Q: Here is the target, a bacterial RapZ C-terminal domain-containing protein: MNVKILSFGFKNGIPPEADLVLDVRFMPNPYYEPQLRPLDGRDPAVSAFVLDRPEARAFLDQTLGYLGFLVPWHESGGRLQLTVALGCTGGRHRSVAVAEALHRRLLGEGWKAHLSHRDLS
And the starting 70-residue minibinder: DDDDEDAPPISLRKFFALHKKLFEFAESKGASGPLKSVLFFKGKKFFAQLYSRRGGKLELIAEAVLEADQ

Computed backbone of the complex, before any changes:
């Protein structure tokens, strides 16, 4: 089964194709940092600002654990793809940073995973 | 711009455990096929919702609500 990781902004609506929608607005918001505001979550400085903390590691670990339950359930029902959508308000900073990290974790654990940033550009 | 609401702090472990229980509840009631899980906040509340697809429509079949951490 393929896991599609999708970042989005709540301002632009929840993706209708998503099977799991995760709100990551509890993460620190780079928008209020002048040097980070014009960047996006693919930039290492934005990524570090959002993710260099114990709660971000806990989120990624727990999300992976939950997918270990959810993927087999959907696969037994004949699904070929599961879409995990991560949202922040605008879909540029937090959701992008977290989606990049989750994608890397999935690939590093041998999962077939694809990444898309819906609300970038 | 991307300036907006930050979610209140919440225990992610407790939240995921609650959401898993909703999924198990749906299975106990015979739910099958595609299920959609939505985890979001609204006001001071954090929502875990589970939807079923029936005839091409998404129907809310279970929900749990947590207050933001004090």
């Amino acid at each position: 089964m393929n896991v599609k990781i999708l970042s989005f902004g709540f301002k632009n609506g929840i993706p209708p194709e998503a099977d799991l929608v995760l709100d990551v607005r509890f993460m620190p918001n780079p928008y209020y940092e002048p040097q980070l505001r014009p960047l996006d979550g693919r930039d290492p400085a934005v990524s570090a600002f959002v993710l260099d903390r114990p709660e971000a590691r806990a989120f990624l670990d727990q999300t992976l654990g939950y997918l270990g339950f959810l993927v087999p359930w959907h696969e037994s029902g004949g699904r070929l793809q599961l879409t995990v959508a991560l949202g922040c308000t605008g879909g540029r900073h937090r959701s992008v940073a977290v989606a990049e990290a989750l994608h890397r974790r999935l690939l590093g654990e041998g999962w077939k995973a694809h990444l898309s940033h819906r609300d970038l550009s | 711009d991307d300036d907006d609401e930050d979610a209140p702090p919440i225990s992610l472990r407790k939240f995921f455990a609650l959401h898993k229980k909703l999924f198990e509840f749906a299975e106990s009631k015979g739910a099958s096929g595609p299920l959609k899980s939505v985890l979001f906040f609204k006001g001071k509340k954090f929502f875990a919702q589970l939807y079923s697809r029936r005839g091409g429509k998404l129907e809310l079949i279970a929900e749990a609500v947590l207050e933001a951490d004090q």
Where do they meet?

A: The binder's first strand pairs with the target strand running from D19 to D23. Its helix lies against target F59, Q62, Y66, F69 and W73, and its acidic N-terminal loop reaches target N29, Y31, Y32 and R94. All structures and binding outcomes here are computed, not measured. Each design is compared with the template, the best design so far.

Q: Binder F40, in the first strand, rests against target D23. Should I expect F40→R to leave binding intact, or change it?

A: Change it, for the better, by prediction, so this becomes the template. Arginine keeps the D23 contact and reaches target F10, while binder R53 gains a salt bridge to target D19. A long, positive side chain may suit the acidic D23, despite target R25 nearby.

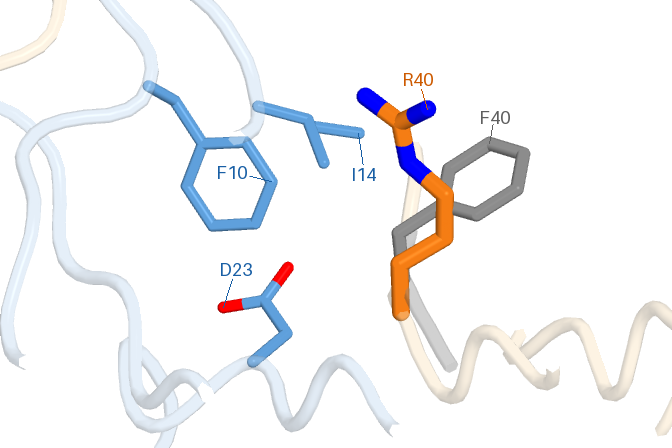
F40→R beside target F10, I14 and D23, with the old side chain gray, the new one orange and target residues blue. Only one of the repeated predictions is pictured each time, with dashes for its possible hydrogen bonds; the text counts only contacts that most of the models share.

Q: Binder L12, in the helix, touches target F26, A58 and F59; binder L58 has no steady contact. Statement: L12→K + L58→P would impair recognition. True?

A: Not true; predicted recognition stays steady, and the template stands. Lysine still touches F26 and F59 and trades A58 for target E55, while proline stays clear. Lysine's carbon chain probably stands in for leucine.

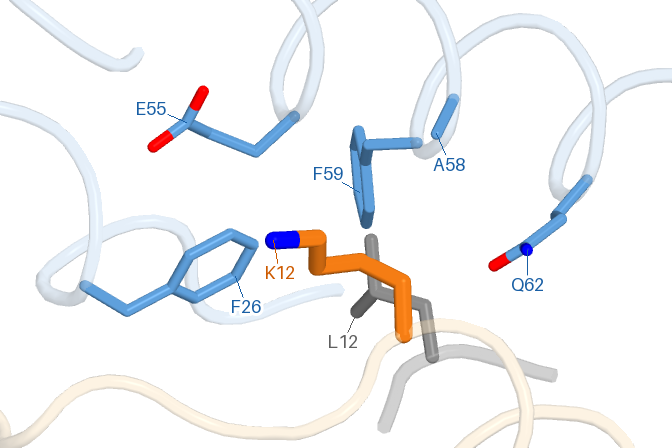
L12→K with target F26, E55, A58, F59 and Q62.

Q: Explain what L12→I does at that same patch.

A: It enhances predicted binding and is carried forward. Isoleucine sits against target F59 and Q62, and binder F46 now meets target F26. Its branched shape may seat the helix better.

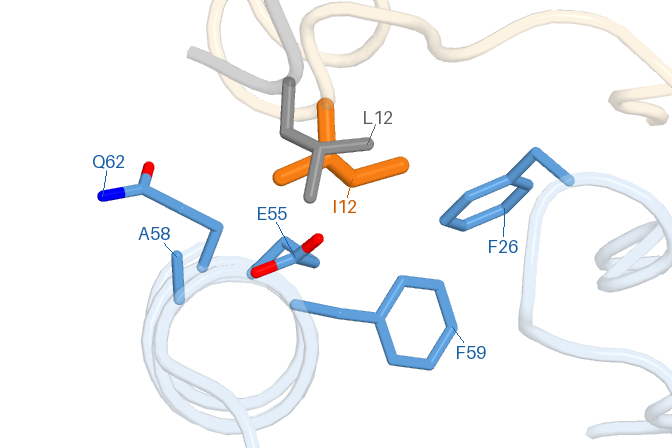
L12→I with target F26, E55, A58, F59 and Q62.

Q: Binder F41 hydrogen-bonds through its backbone to target D23 and R25. Should I expect F41→L to change binding?

A: No, modelled binding is about the same, so F41 stays. Leucine keeps the D23 bond and leans on R25, suggesting that the ring is dispensable.

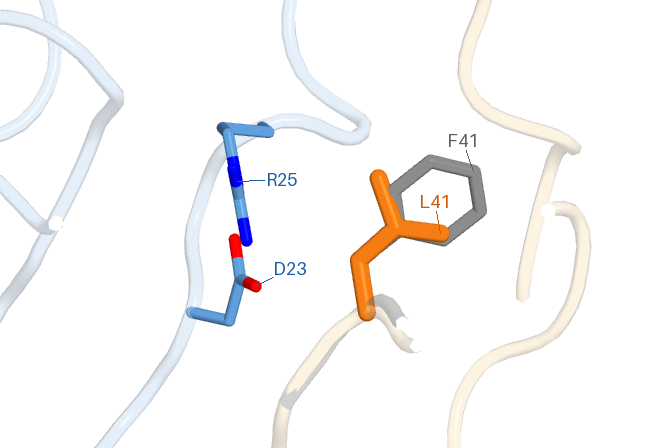
F41→L with target D23 and R25.

Q: Binder A7, in the loop, pairs backbone to backbone with target R25, and binder R40 touches target F10. Statement: A7→W + R40→K would impair recognition. True?

A: True, predicted recognition suffers badly, and both are dropped. Tryptophan lies on target F26 without the R25 pairing, and lysine only grazes target D23. Bulk may pull the loop out of place, or lysine may lack reach; the pair can't be separated.

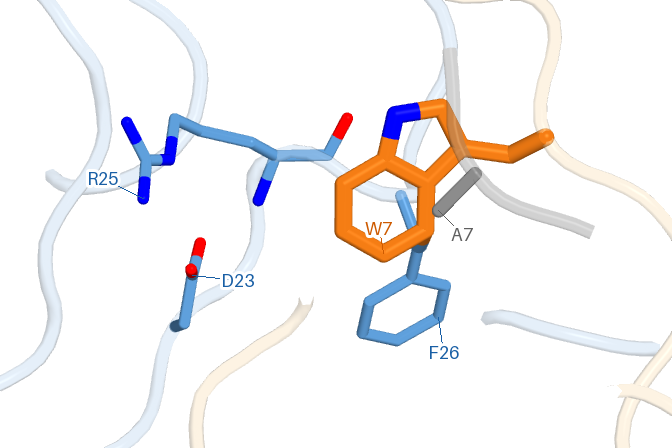
A7→W with target D23, R25 and F26, the old binder overlaid on the new pose.

Q: Binder D6 hydrogen-bonds to target N29 and forms a salt bridge with target R94. Binder F46, in the second strand, touches target D23 and F26. Explain what D6→L + F46→W does.

A: It leaves predicted binding unchanged, and neither is kept. Leucine loses both polar links, while tryptophan retains F46's partners. Binder D2 gains a bond to target G90's backbone, so the loop may compensate.

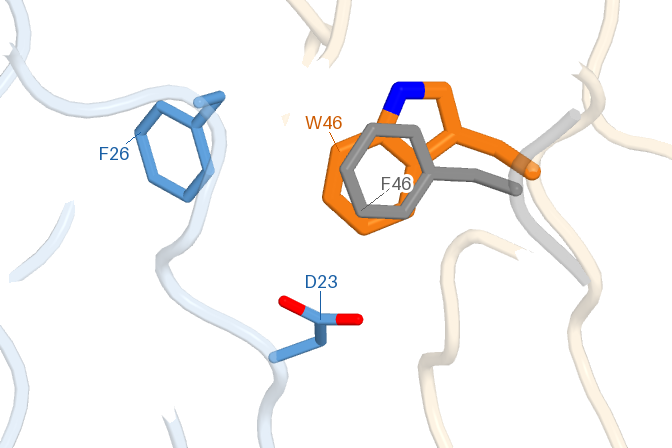
F46→W with target D23 and F26.

Q: Binder S37, in the first strand, pairs with the backbone of target D19 and V21 and touches target L20. Should I expect S37→R to leave binding intact?

A: No, the prediction is far worse, so serine stays. The pairing survives, but the L20 contact goes, and binder F16, K20 and L35 lose target L22, F69 and W73, respectively. A long, charged side chain probably crowds this largely hydrophobic spot.

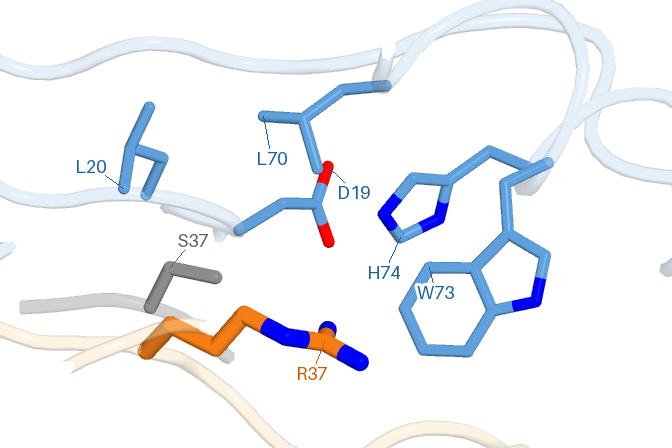
S37→R with target D19, L20, L70, W73 and H74.

Q: Binder V38 rests on target V21. Statement: V38→Q would impair recognition. True?

A: True, predicted recognition is impaired, and valine stays. Glutamine still touches V21, but binder K36 loses target P15 and A18, and binder S37 loses target L20. Valine, which favors strands, likely holds this stretch in shape.

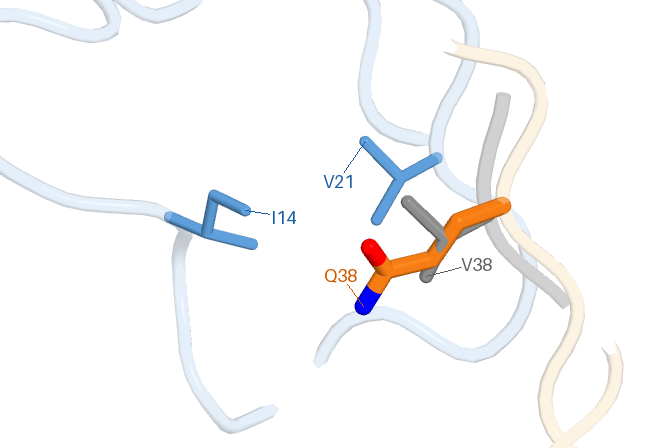
V38→Q with target I14 and V21.

Q: Binder D4 bonds through its backbone to target Y32, and binder F46 touches target D23 and F26. Explain what D4→Q + F46→Y does.

A: Computed binding is unchanged, as is the template. Glutamine keeps the bond and adds target Y31 and T89, while tyrosine just brushes F26. The changes may offset each other, or both matter little.

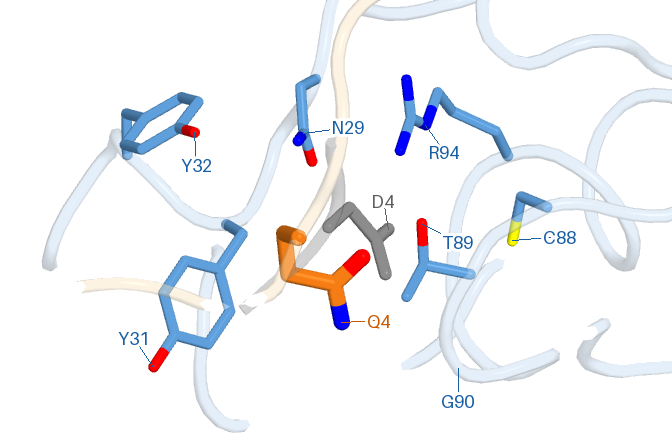
D4→Q with target N29, Y31, Y32, C88, T89, G90 and R94.

Q: Should I expect F46→S, which removes that ring altogether, to change binding?

A: No, predicted binding holds, and the template keeps F46. Serine makes no steady contact, so packing here apparently contributes little.

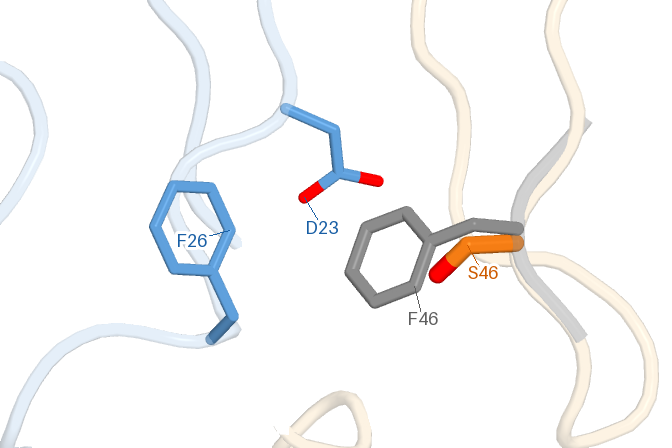
F46→S with target D23 and F26.

Q: Binder E27, in the helix, touches and hydrogen-bonds to target W73. Statement: E27→S would impair recognition. True?

A: Not true; modelled recognition stays steady, and E27 remains. Serine hardly reaches W73, so that bond seems optional, perhaps because it competes with water.

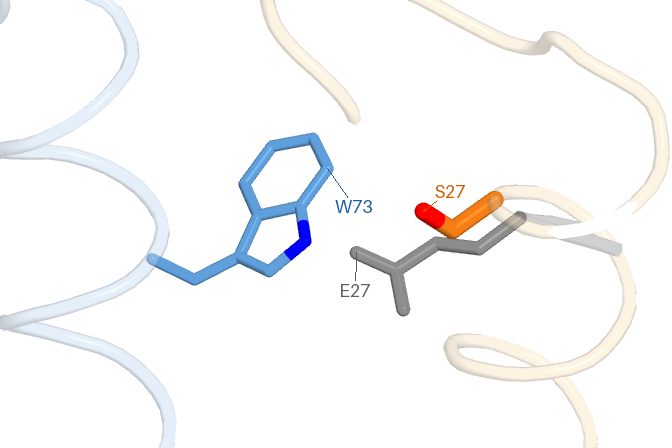
E27→S with target W73.

Q: Binder L35 touches target W73, binder K36 touches target A18 and bonds to target P15's backbone, and binder S37 pairs with target D19 and V21. Explain what L35→V + K36→Y + S37→P does.

A: It severely impairs predicted binding and is discarded. The binder can't be placed reliably, so its contacts are unknown. Proline lacks the amide hydrogen needed for strand pairing, a plausible cause, though the other substitutions may contribute.

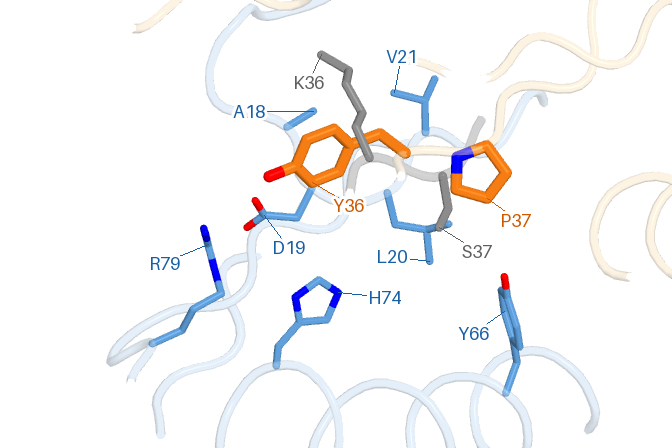
K36→Y and S37→P with target A18, D19, L20, V21, Y66, H74 and R79.

Q: In the binder's helix, R13 grazes target Q62, F16 lies against target L22, Q62, T63 and Y66, and H19 hydrogen-bonds to target Y66. Should I expect R13→N + F16→Y + H19→Q to change binding?

A: Yes, for the better, by prediction; all three join the template. Asparagine settles against Q62, tyrosine keeps the ring's contacts and adds a hydrogen bond to T63, and glutamine touches Y66 without the old bond. The hydroxyl may suit this partly polar pocket, but no substitution can be credited alone.

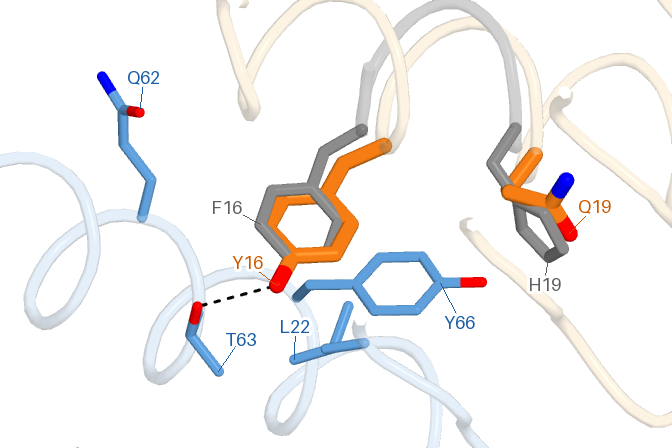
F16→Y and H19→Q with target L22, Q62, T63 and Y66.

Q: Binder D2 now forms salt bridges with target K11 and R92, and binder N13 touches target Q62. Statement: D2→S + N13→F would impair recognition. True?

A: Not true; predicted recognition is level, and the template stands. Serine moves to target Y31, phenylalanine keeps Q62, and binder D4 loses its links to target N29, G90 and R94. The loop seems to have several comparable arrangements.

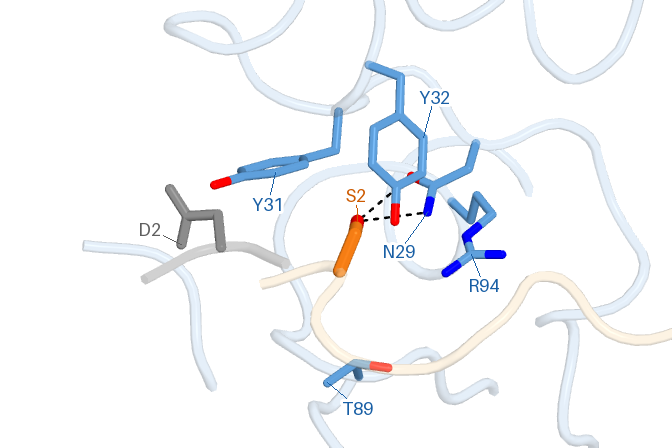
D2→S with target N29, Y31, Y32, T89 and R94, the old binder overlaid on the new pose.

Q: Besides its strand pairing, binder S37 now hydrogen-bonds to target Y66. Explain what S37→H does.

A: It impairs predicted binding, so serine stays. Histidine keeps those bonds and packs against target L20, Y66 and L70, while binder N13 loses target Q62 and binder D4 loses target G90 and R94. As with arginine, extra bulk may shift the binder, so more local contact need not help.

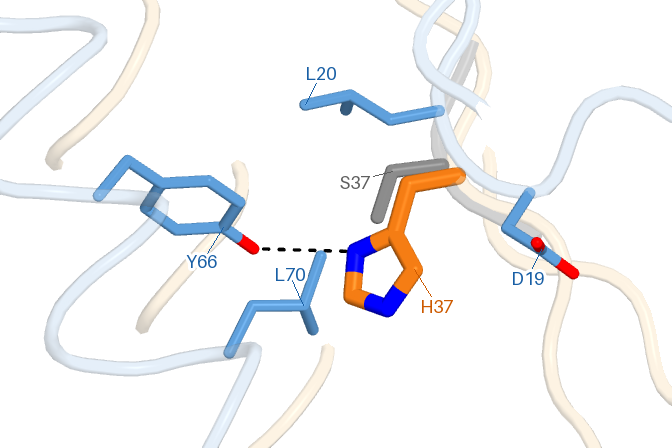
S37→H with target D19, L20, Y66 and L70.

Q: Binder D4 bonds to target N29, Y32 and G90, touches T89 and forms a salt bridge with R94. Binder Q49, in the second strand, has no steady contact. Should I expect D4→N + Q49→S to change binding?

A: Yes, predicted binding improves, and both are kept. Asparagine retains the Y32 bond and touches target Y31, while binder D3 and E5 take over target N29 and T89. Removing one charge may let this acidic loop settle better, though S49, still without steady contact, could act indirectly.

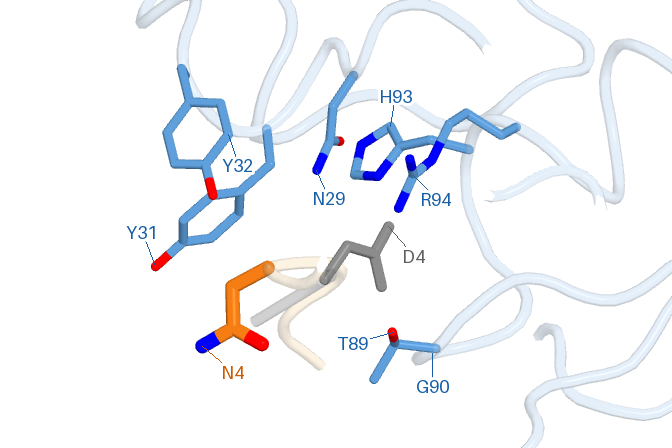
D4→N with target N29, Y31, Y32, T89, G90, H93 and R94.

Q: Which design is best overall?

A: That one, carrying D4→N + L12→I + R13→N + F16→Y + H19→Q + F40→R + Q49→S. Its modelled interface is confident, and its predicted binding is far better than the start's.
Its sequence: DDDNEDAPPISINKFYALQKKLFEFAESKGASGPLKSVLRFKGKKFFASLYSRRGGKLELIAEAVLEADQ

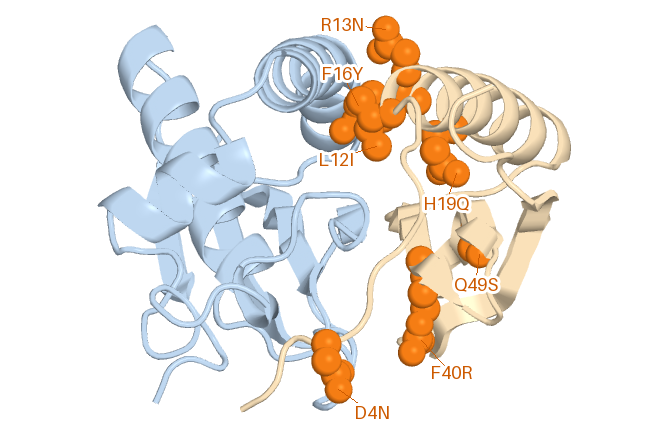
The final complex, with the target pale blue, the binder pale orange and substituted side chains as orange spheres.

Q: What does this target want from a binder?

A: The predictions favor an unbroken strand pairing with target D19 to D23, with binder side chains that are small at 37, as serine is, valine at 38 and arginine at 40. In the binder's helix, they favor isoleucine at 12 against target F59, and tyrosine at 16 near target T63, accompanied by N13 and Q19. Binder F23 and L35 cover target W73, although F23 is never varied.

In the binder's loop, the favored arrangement has A7 paired with target R25, a neutral N4, and acidic neighbors facing target R25 and R94. Binder positions 27, 41 and 46 tolerate smaller residues. The predictions argue against bulk at 37, glutamine at 38, the combination that puts proline in the pairing strand, and tryptophan at 7 together with lysine at 40.